# Side-chain swaps in a minibinder against a Bacteroides pyruvyl transferase family protein

The site on this target, a polysaccharide pyruvyl transferase family protein from Bacteroides thetaiotaomicron, posed a mixed chemical problem. Aliphatic and aromatic side chains lay among charged groups and exposed backbone, so a binder had to cover nonpolar surface without leaving polar atoms unpaired. Every structure and outcome described here was computed, and none was measured.

Target sequence: MRIAIVTFHSSQNYGAVLQCYALQTVLIEMGHDIEIIDRLFDKFNIPSYRFKRVKKVIFPNYFERFREKFLKLSEHINSQQDLYDIQNRYDVIITGSDQIWNFDCIKKMGYYYYLDWVTSLNVRKISYAVSFGKDAFELSDEVKKKGTGCLKGFSSISVREKSGIDICQNMLGLKADYDLDPTLLLSADDYNSIVKLDMRKRKKNLM

Starting binder, 69 residues: MTEEEMKEKLKEYWKKAKGTVEYIKAKIAFGLLGKEFTMKPKGEMLTEEQQKEVEEILSELLIREVKGL

Here is the predicted structure of the unmutated complex.
Amino acid sequence: MRIAIVTFHSSQNYGAVLQCYALQTVLIEMGHDIEIIDRLFDKFNIPSYRFKRVKKVIFPNYFERFREKFLKLSEHINSQQDLYDIQNRYDVIITGSDQIWNFDCIKKMGYYYYLDWVTSLNVRKISYAVSFGKDAFELSDEVKKKGTGCLKGFSSISVREKSGIDICQNMLGLKADYDLDPTLLLSADDYNSIVKLDMRKRKKNLM
Amino acid sequence: MTEEEMKEKLKEYWKKAKGTVEYIKAKIAFGLLGKEFTMKPKGEMLTEEQQKEVEEILSELLIREVKGL
Repeated sequence: MRIAIVTFHSSQNYGAVLQCYALQTVLIEMGHDIEIIDRLFDKFNIPSYRFKRVKKVIFPNYFERFREKFLKLSEHINSQQDLYDIQNRYDVIITGSDQIWNFDCIKKMGYYYYLDWVTSLNVRKISYAVSFGKDAFELSDEVKKKGTGCLKGFSSISVREKSGIDICQNMLGLKADYDLDPTLLLSADDYNSIVKLDMRKRKKNLM
Repeated sequence: MTEEEMKEKLKEYWKKAKGTVEYIKAKIAFGLLGKEFTMKPKGEMLTEEQQKEVEEILSELLIREVKGL
């Protein structure tokens, strides 16, 4: 299948980039064609402000080098129209791990990580091991309504924290499963392309 | 913690989690097809503390390797 991943792929956090790589790897090993949607957090609709903020990386960006080498990114998504157009390329759009359903993200991205932009009836929406984050508190009636409306369109929902089960069930009225972070789904052999974890060579006792 | 010690700890966690990982991968495969998943979990779910330790070890090993890119 053709599958898009939506997550915090552009983060300056190794854990976020690693979870993105791990989910990508699992899906590739299942035999699927994978792209990670390359929309950068908070850059979408504030050109002059964002332009001033983006220009400065004084030191080498090891995260950017990792993304270029190991992640299968889509083309850059630069407009809402680009986002609506790209959805038709995929059979499934999966939300990856990390705190992408944190309510503070709604202030900057709206319901992007809730896949409000996925309007095609031919595209299945699922989530894997998503988090609302520790900042998930009392929801406004608007956020409950709009968030629930988006998530009802998902054919399956999983979260990586038990608190996320409670939020889905008791605040949104939705069924969700509890799953491990994607980084825990990979074996040593899966990681050998980025980190040398050759367990077989260690058993042979050679350096 | 040495690189060797970190790798040995990952081996222990992967062995413990193997059945749960296989279960979750099967569940993902069914979810991609929009199919109901009826298999029961096997193996032991890692605690949140164990999951955090694995993520920290993997991140440390990754940092060492990526700085060499």

Each candidate carried swaps chosen by a script, made in the binder that was then the running best, and was compared with that design.

## Lysine 7 to glutamine, leucine 33 to isoleucine, glutamate 55 to serine

This candidate ranked worse than the starting design. In helix 1, Gln7 lacked the lysine's hydrogen bond to the backbone of target Lys196, and Ile33 only grazed target Met1, against which leucine had rested. In helix 2, Ser55 removed a negative charge beside target Asp181. Any relief of repulsion was apparently outweighed, though no single swap could be blamed.

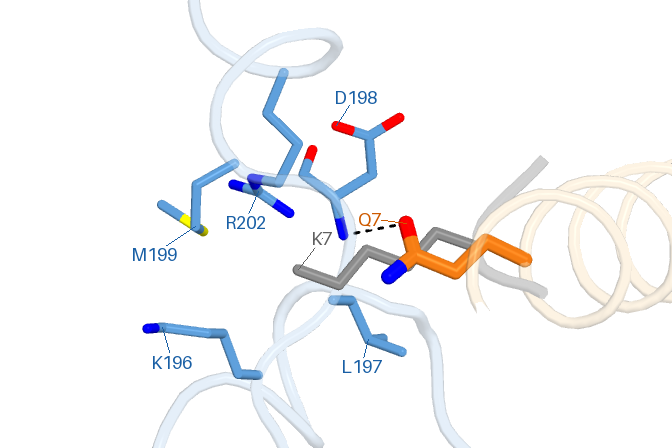
Lysine 7 to glutamine near target Lys196, Leu197, Asp198 and Met199, with the old side chain gray, the new one orange and target residues blue. Only one of the repeated predictions is pictured each time, with dashes for its possible hydrogen bonds; a bond that most other predictions lack is treated as absent in the text.

## Leucine 32 to glutamate

The swap was predicted to be severely damaging. In helix 1, Leu32 had nestled among target Ile3, His32, Val92 and Ile126, with a backbone hydrogen bond to Arg124. Glutamate kept only a faint contact with that arginine, probably because a carboxylate is costly to bury in a largely nonpolar patch.

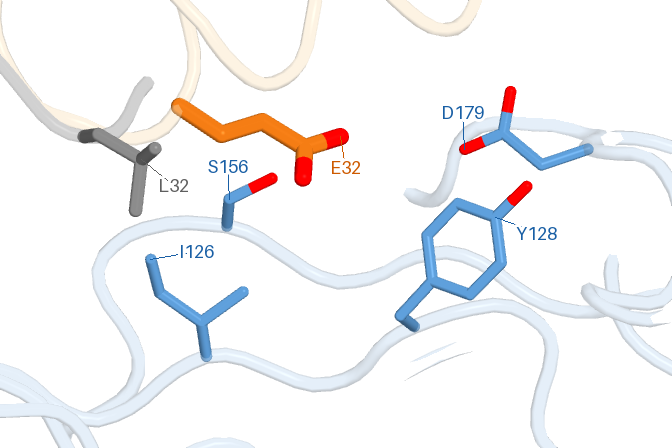
Leucine 32 to glutamate, with the old binder overlaid on the new pose, near target Ile126, Tyr128, Ser156 and Asp179.

## Leucine 69 to phenylalanine

This swap ranked about level with the running best and was not kept. The binder's terminal leucine had no stable partner, whereas phenylalanine lay against target Phe70 and made a backbone hydrogen bond to target Arg65. Extra contacts at a potentially mobile chain end may have been worth little.

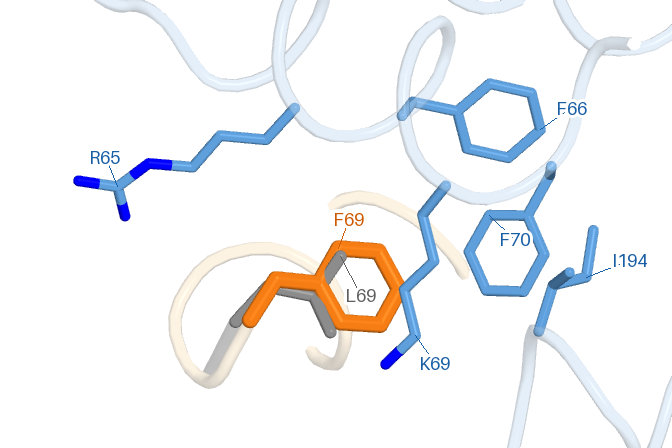
Leucine 69 to phenylalanine near target Arg65, Phe66, Lys69 and Phe70.

## Glutamate 8 to lysine, methionine 45 to isoleucine, glutamine 51 to methionine

The combination came out behind in the prediction. Binder position 8 had no lasting contact in either form. In the connecting loop, Met45 had covered target Tyr178 and Leu180, but isoleucine merely brushed the latter. In helix 2, Met51 retained target Leu184 but lost Leu180 and glutamine's hydrogen bond to Tyr178. A thinner hold on this patch was a plausible cause.

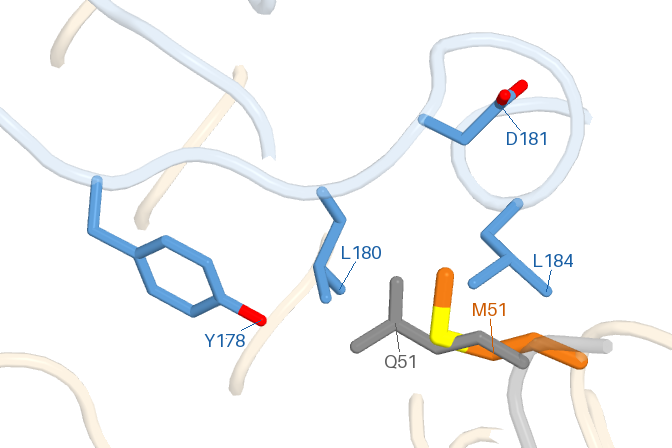
Glutamine 51 to methionine near target Tyr178, Leu180 and Leu184.

## Lysine 27 to tyrosine, leucine 33 to arginine

This pair of helix 1 swaps was inferior by the score. Binder Lys27 had formed salt bridges with target Asp177 and Asp179. Tyrosine touched both and hydrogen-bonded to target Ser156 and Asp177, but a neutral phenol could not balance their charge. Binder Arg33 lay against target Met1, as leucine had.

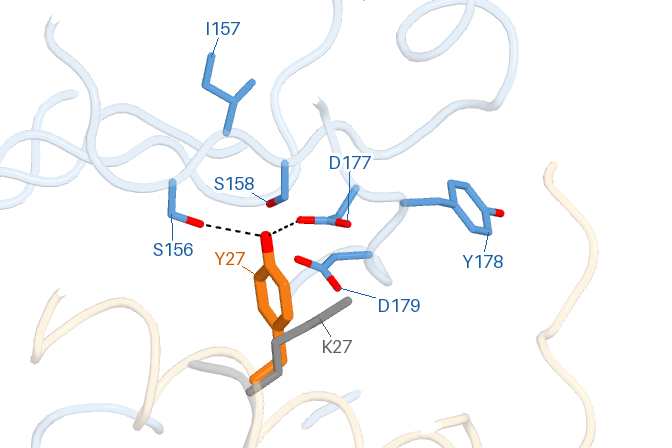
Lysine 27 to tyrosine near target Ser156, Asp177 and Asp179.

## Leucine 33 to arginine

Alone, this swap ranked better and entered the running best, implicating Tyr27 in the previous result. Arg33 only skimmed target Met1 and Arg124, so its contacts did not explain the gain, although arginine may suit an exposed edge better than leucine. Nearby, binder Leu32 exchanged target Val92 for Leu27.

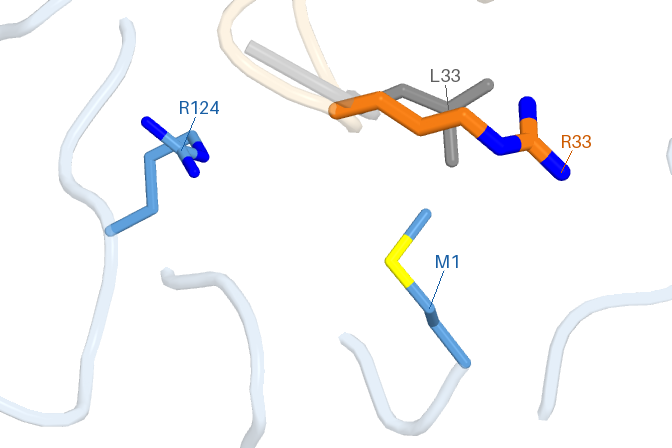
Leucine 33 to arginine near target Met1 and Arg124.

## Lysine 15 to glutamate

The charge reversal was predicted to be tolerated, with essentially no change, and was not retained. Neither side chain at this helix 1 position engaged the target consistently.

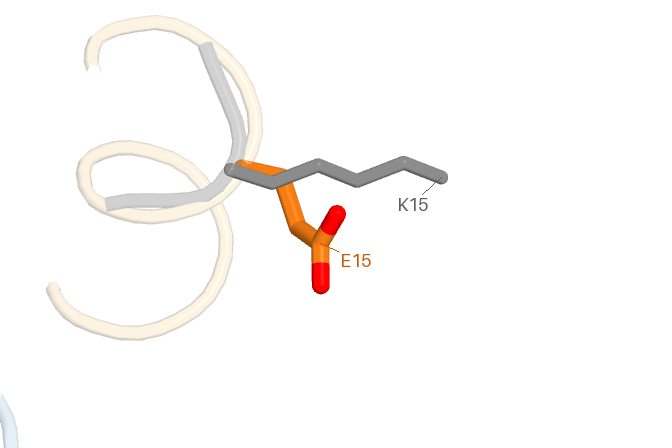
Lysine 15 to glutamate, with no target residue close enough to draw.

## Tryptophan 14 to glutamate, leucine 58 to arginine, leucine 62 to isoleucine

Together these swaps ranked worse. In helix 1, Trp14 had spread across target Ser187, Ala188, Tyr191 and Met199, while glutamate reached only Ser187 and the Ala188 backbone. In helix 2, Arg58 stayed on target Tyr191 and took over tryptophan's hydrogen bond to the Leu186 backbone, but Ile62 lost target Tyr14 and Val195. The new polar bonds seemingly did not repay the lost nonpolar coverage.

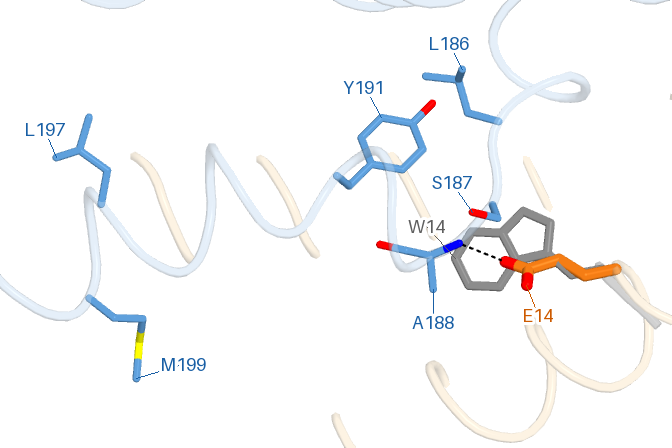
Tryptophan 14 to glutamate near target Leu186, Ser187, Ala188 and Tyr191.

## Isoleucine 63 to lysine, valine 66 to proline

This candidate came out ahead in the prediction, and both swaps were carried forward. In helix 2, Lys63 preserved isoleucine's contact with target Tyr14. In the tail, Val66 had rested on target Tyr14 and Tyr62, whereas proline made only glancing contacts. However, binder Glu65 gained a backbone-to-backbone hydrogen bond with target Lys196, suggesting that proline's constrained ring helped align the tail.

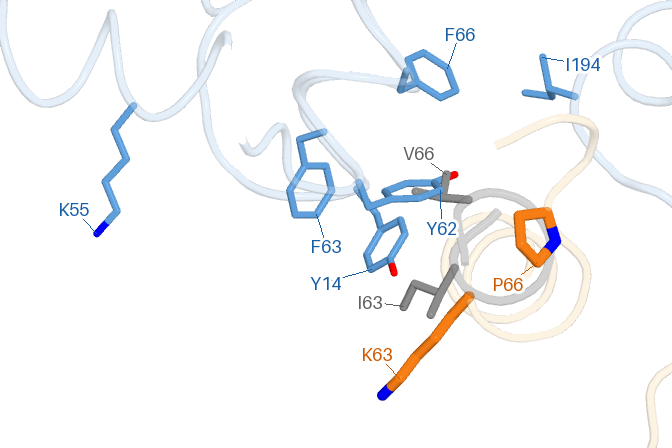
Valine 66 to proline and isoleucine 63 to lysine near target Tyr14, Lys55, Tyr62 and Ile194.

## Lysine 11 to isoleucine, lysine 15 to glutamate, leucine 46 to glutamine

The trio was superior by the score and became the running best. Binder Glu15 and the unchanged Glu8 both formed salt bridges with target Arg202. Binder position 11 remained marginal, and Gln46, in the loop, gave up leucine's contact with target Leu184. Removing two lysines plausibly made helix 1 more hospitable to the arginine. Glu15 alone had been neutral in an earlier design, so the credit belonged to the set.

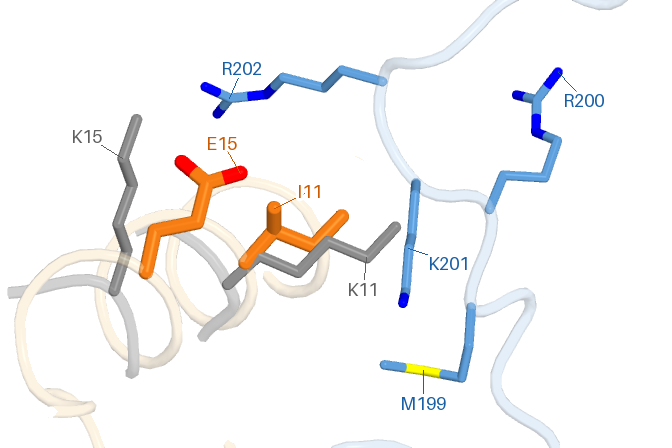
Lysine 11 to isoleucine and lysine 15 to glutamate near target Met199, Arg200, Lys201 and Arg202.

## Valine 21 to alanine, glutamate 65 to lysine, proline 66 to valine

These swaps were predicted to be damaging. In helix 1, the smaller Ala21 still met target Leu185, and in the tail Val66 still met target Tyr62. Binder Lys65 bonded to the backbone of target Ile194 in place of Lys196, and binder Glu8 lost its salt bridge. The candidate could not separate these effects.

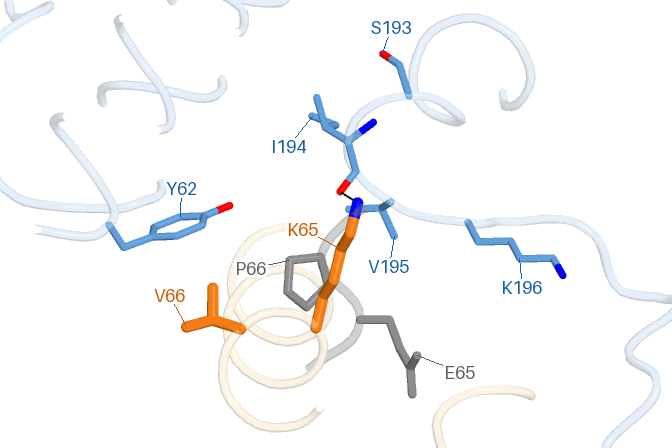
Glutamate 65 to lysine and proline 66 to valine near target Tyr62, Ile194 and Lys196.

## Tryptophan 14 to leucine

Leucine ranked worse. It contacted target Leu184, Ala188 and Tyr191, but surrendered Ser187, Met199 and the hydrogen bond to the Leu186 backbone. Neighbouring binder Tyr13 also let go of target Leu184. Hydrophobicity alone appeared insufficient, since tryptophan offered a broad ring and a side-chain hydrogen-bond donor, both missing from leucine and glutamate.

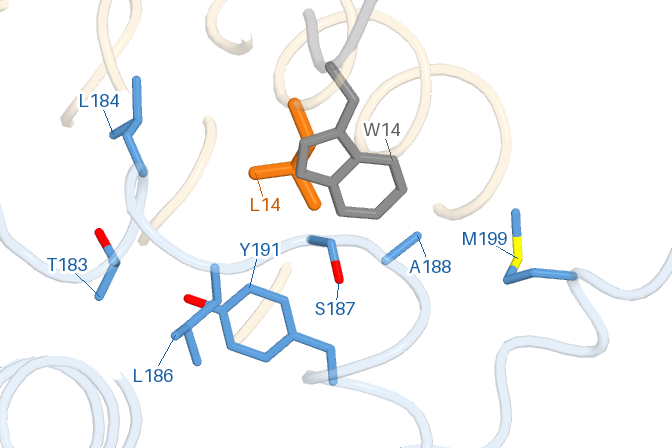
Tryptophan 14 to leucine near target Leu184, Leu186, Ala188 and Tyr191.

## Glutamate 65 to lysine

This candidate came out about even in the prediction and was not adopted. Lysine preserved both the packing and the backbone pairing with target Lys196. An interaction through the main chain would explain the indifference to charge.

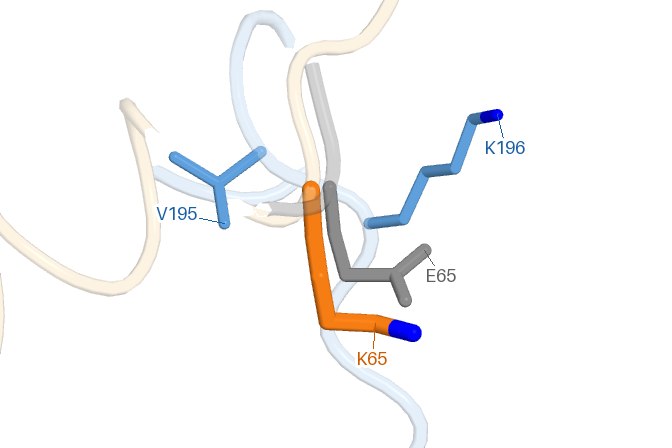
Glutamate 65 to lysine near target Val195 and Lys196.

## Proline 66 to valine

The reversion was inferior by the score. Valine added target Tyr14 to the existing Tyr62 contact, but binder Glu65 and Lys67 lost their hydrogen bonds to the target backbone at Asn192, Ile194 and Lys196. This supported the inference that proline mattered by shaping the tail.

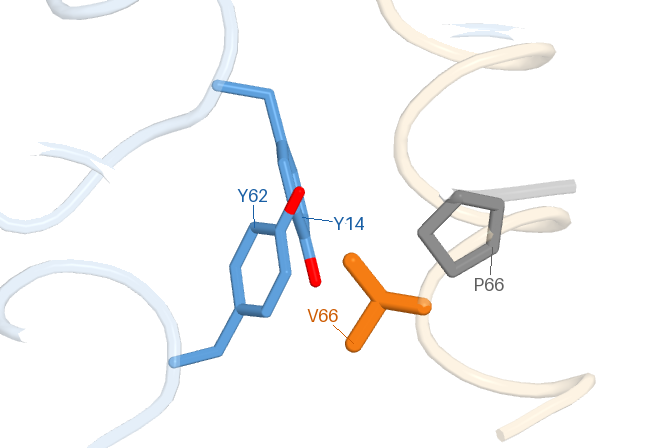
Proline 66 to valine, with the old binder overlaid on the new pose, near target Tyr14 and Tyr62.

## Phenylalanine 30 to leucine, leucine 32 to isoleucine, glutamate 55 to leucine

The prediction placed this candidate behind the running best. Binder position 30 stayed off the interface, Ile32 kept target Ile3 and His32 but lost Leu27, and Leu55 removed the like charge beside target Asp181. A poorer fit of the β-branched isoleucine, or altered packing within the binder, may have contributed, but the contacts did not settle the cause.

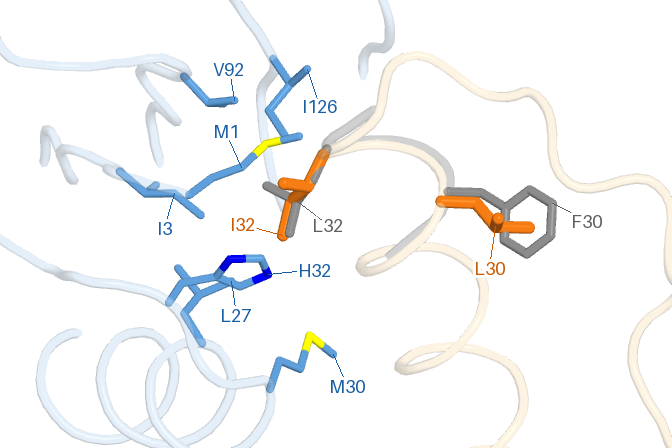
Leucine 32 to isoleucine and phenylalanine 30 to leucine, with target Ile3, Leu27, Met30 and His32.

## Glutamate 48 to aspartate

Shortening this helix 2 side chain ranked worse. Glu48 had lain against target Glu161 and hydrogen-bonded to the Lys162 backbone, whereas aspartate bonded to target Tyr178. The salt bridge between binder Glu8 and target Arg202 also disappeared. With charge unchanged, reach was the likely difference.

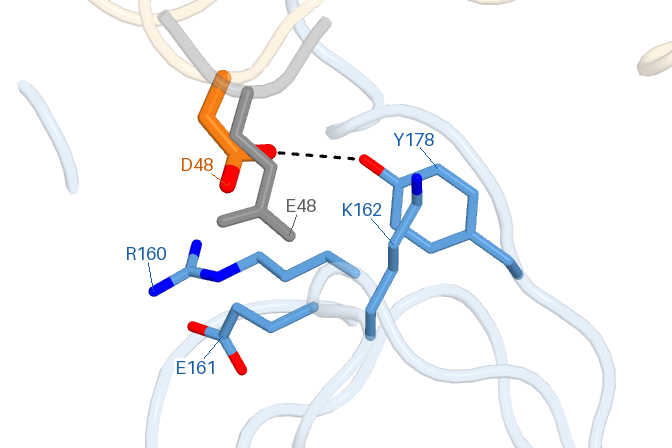
Glutamate 48 to aspartate near target Glu161, Lys162 and Tyr178.

## The final design and the target's preferences

The overall best design ranked far better than the start, with a confidently predicted interface. It carried lysine 11 to isoleucine, lysine 15 to glutamate, leucine 33 to arginine, leucine 46 to glutamine, isoleucine 63 to lysine and valine 66 to proline.

Final binder: MTEEEMKEKLIEYWEKAKGTVEYIKAKIAFGLRGKEFTMKPKGEMQTEEQQKEVEEILSELLKREPKGL

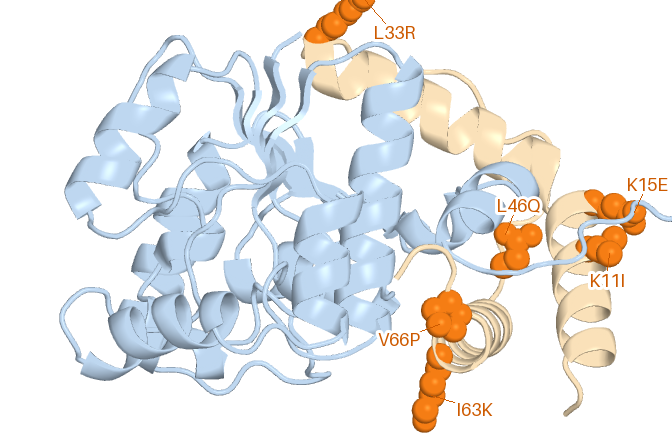
The final complex, with the target pale blue, the binder pale orange and side chains that differ from the start as orange spheres.

The predictions favored a nonpolar core, with binder Leu32 against target Ile3, Leu27 and His32, and binder Trp14 supplying both a broad surface and a hydrogen bond to the target backbone. Binder Ile24, Ile28, Met45, Leu58 and Leu62 extended the nonpolar coverage, though none was tested alone.

Around that core, they favored matched polar groups: binder Lys27 by target Asp179, binder Glu8 and Glu15 by target Arg202, the full reach of binder Glu48 and, less certainly, binder Gln51 bonded to target Tyr178. They also favored arginine over leucine at binder position 33, and Pro66 in a tail paired with the target backbone, where position 65 accepted either charge. The changes they argued against were a negative charge at binder position 32 above all, then a smaller residue at 14, loss of the positive charge at 27, a shorter acid at 48, and trading the tail's backbone bonds for extra side-chain contact.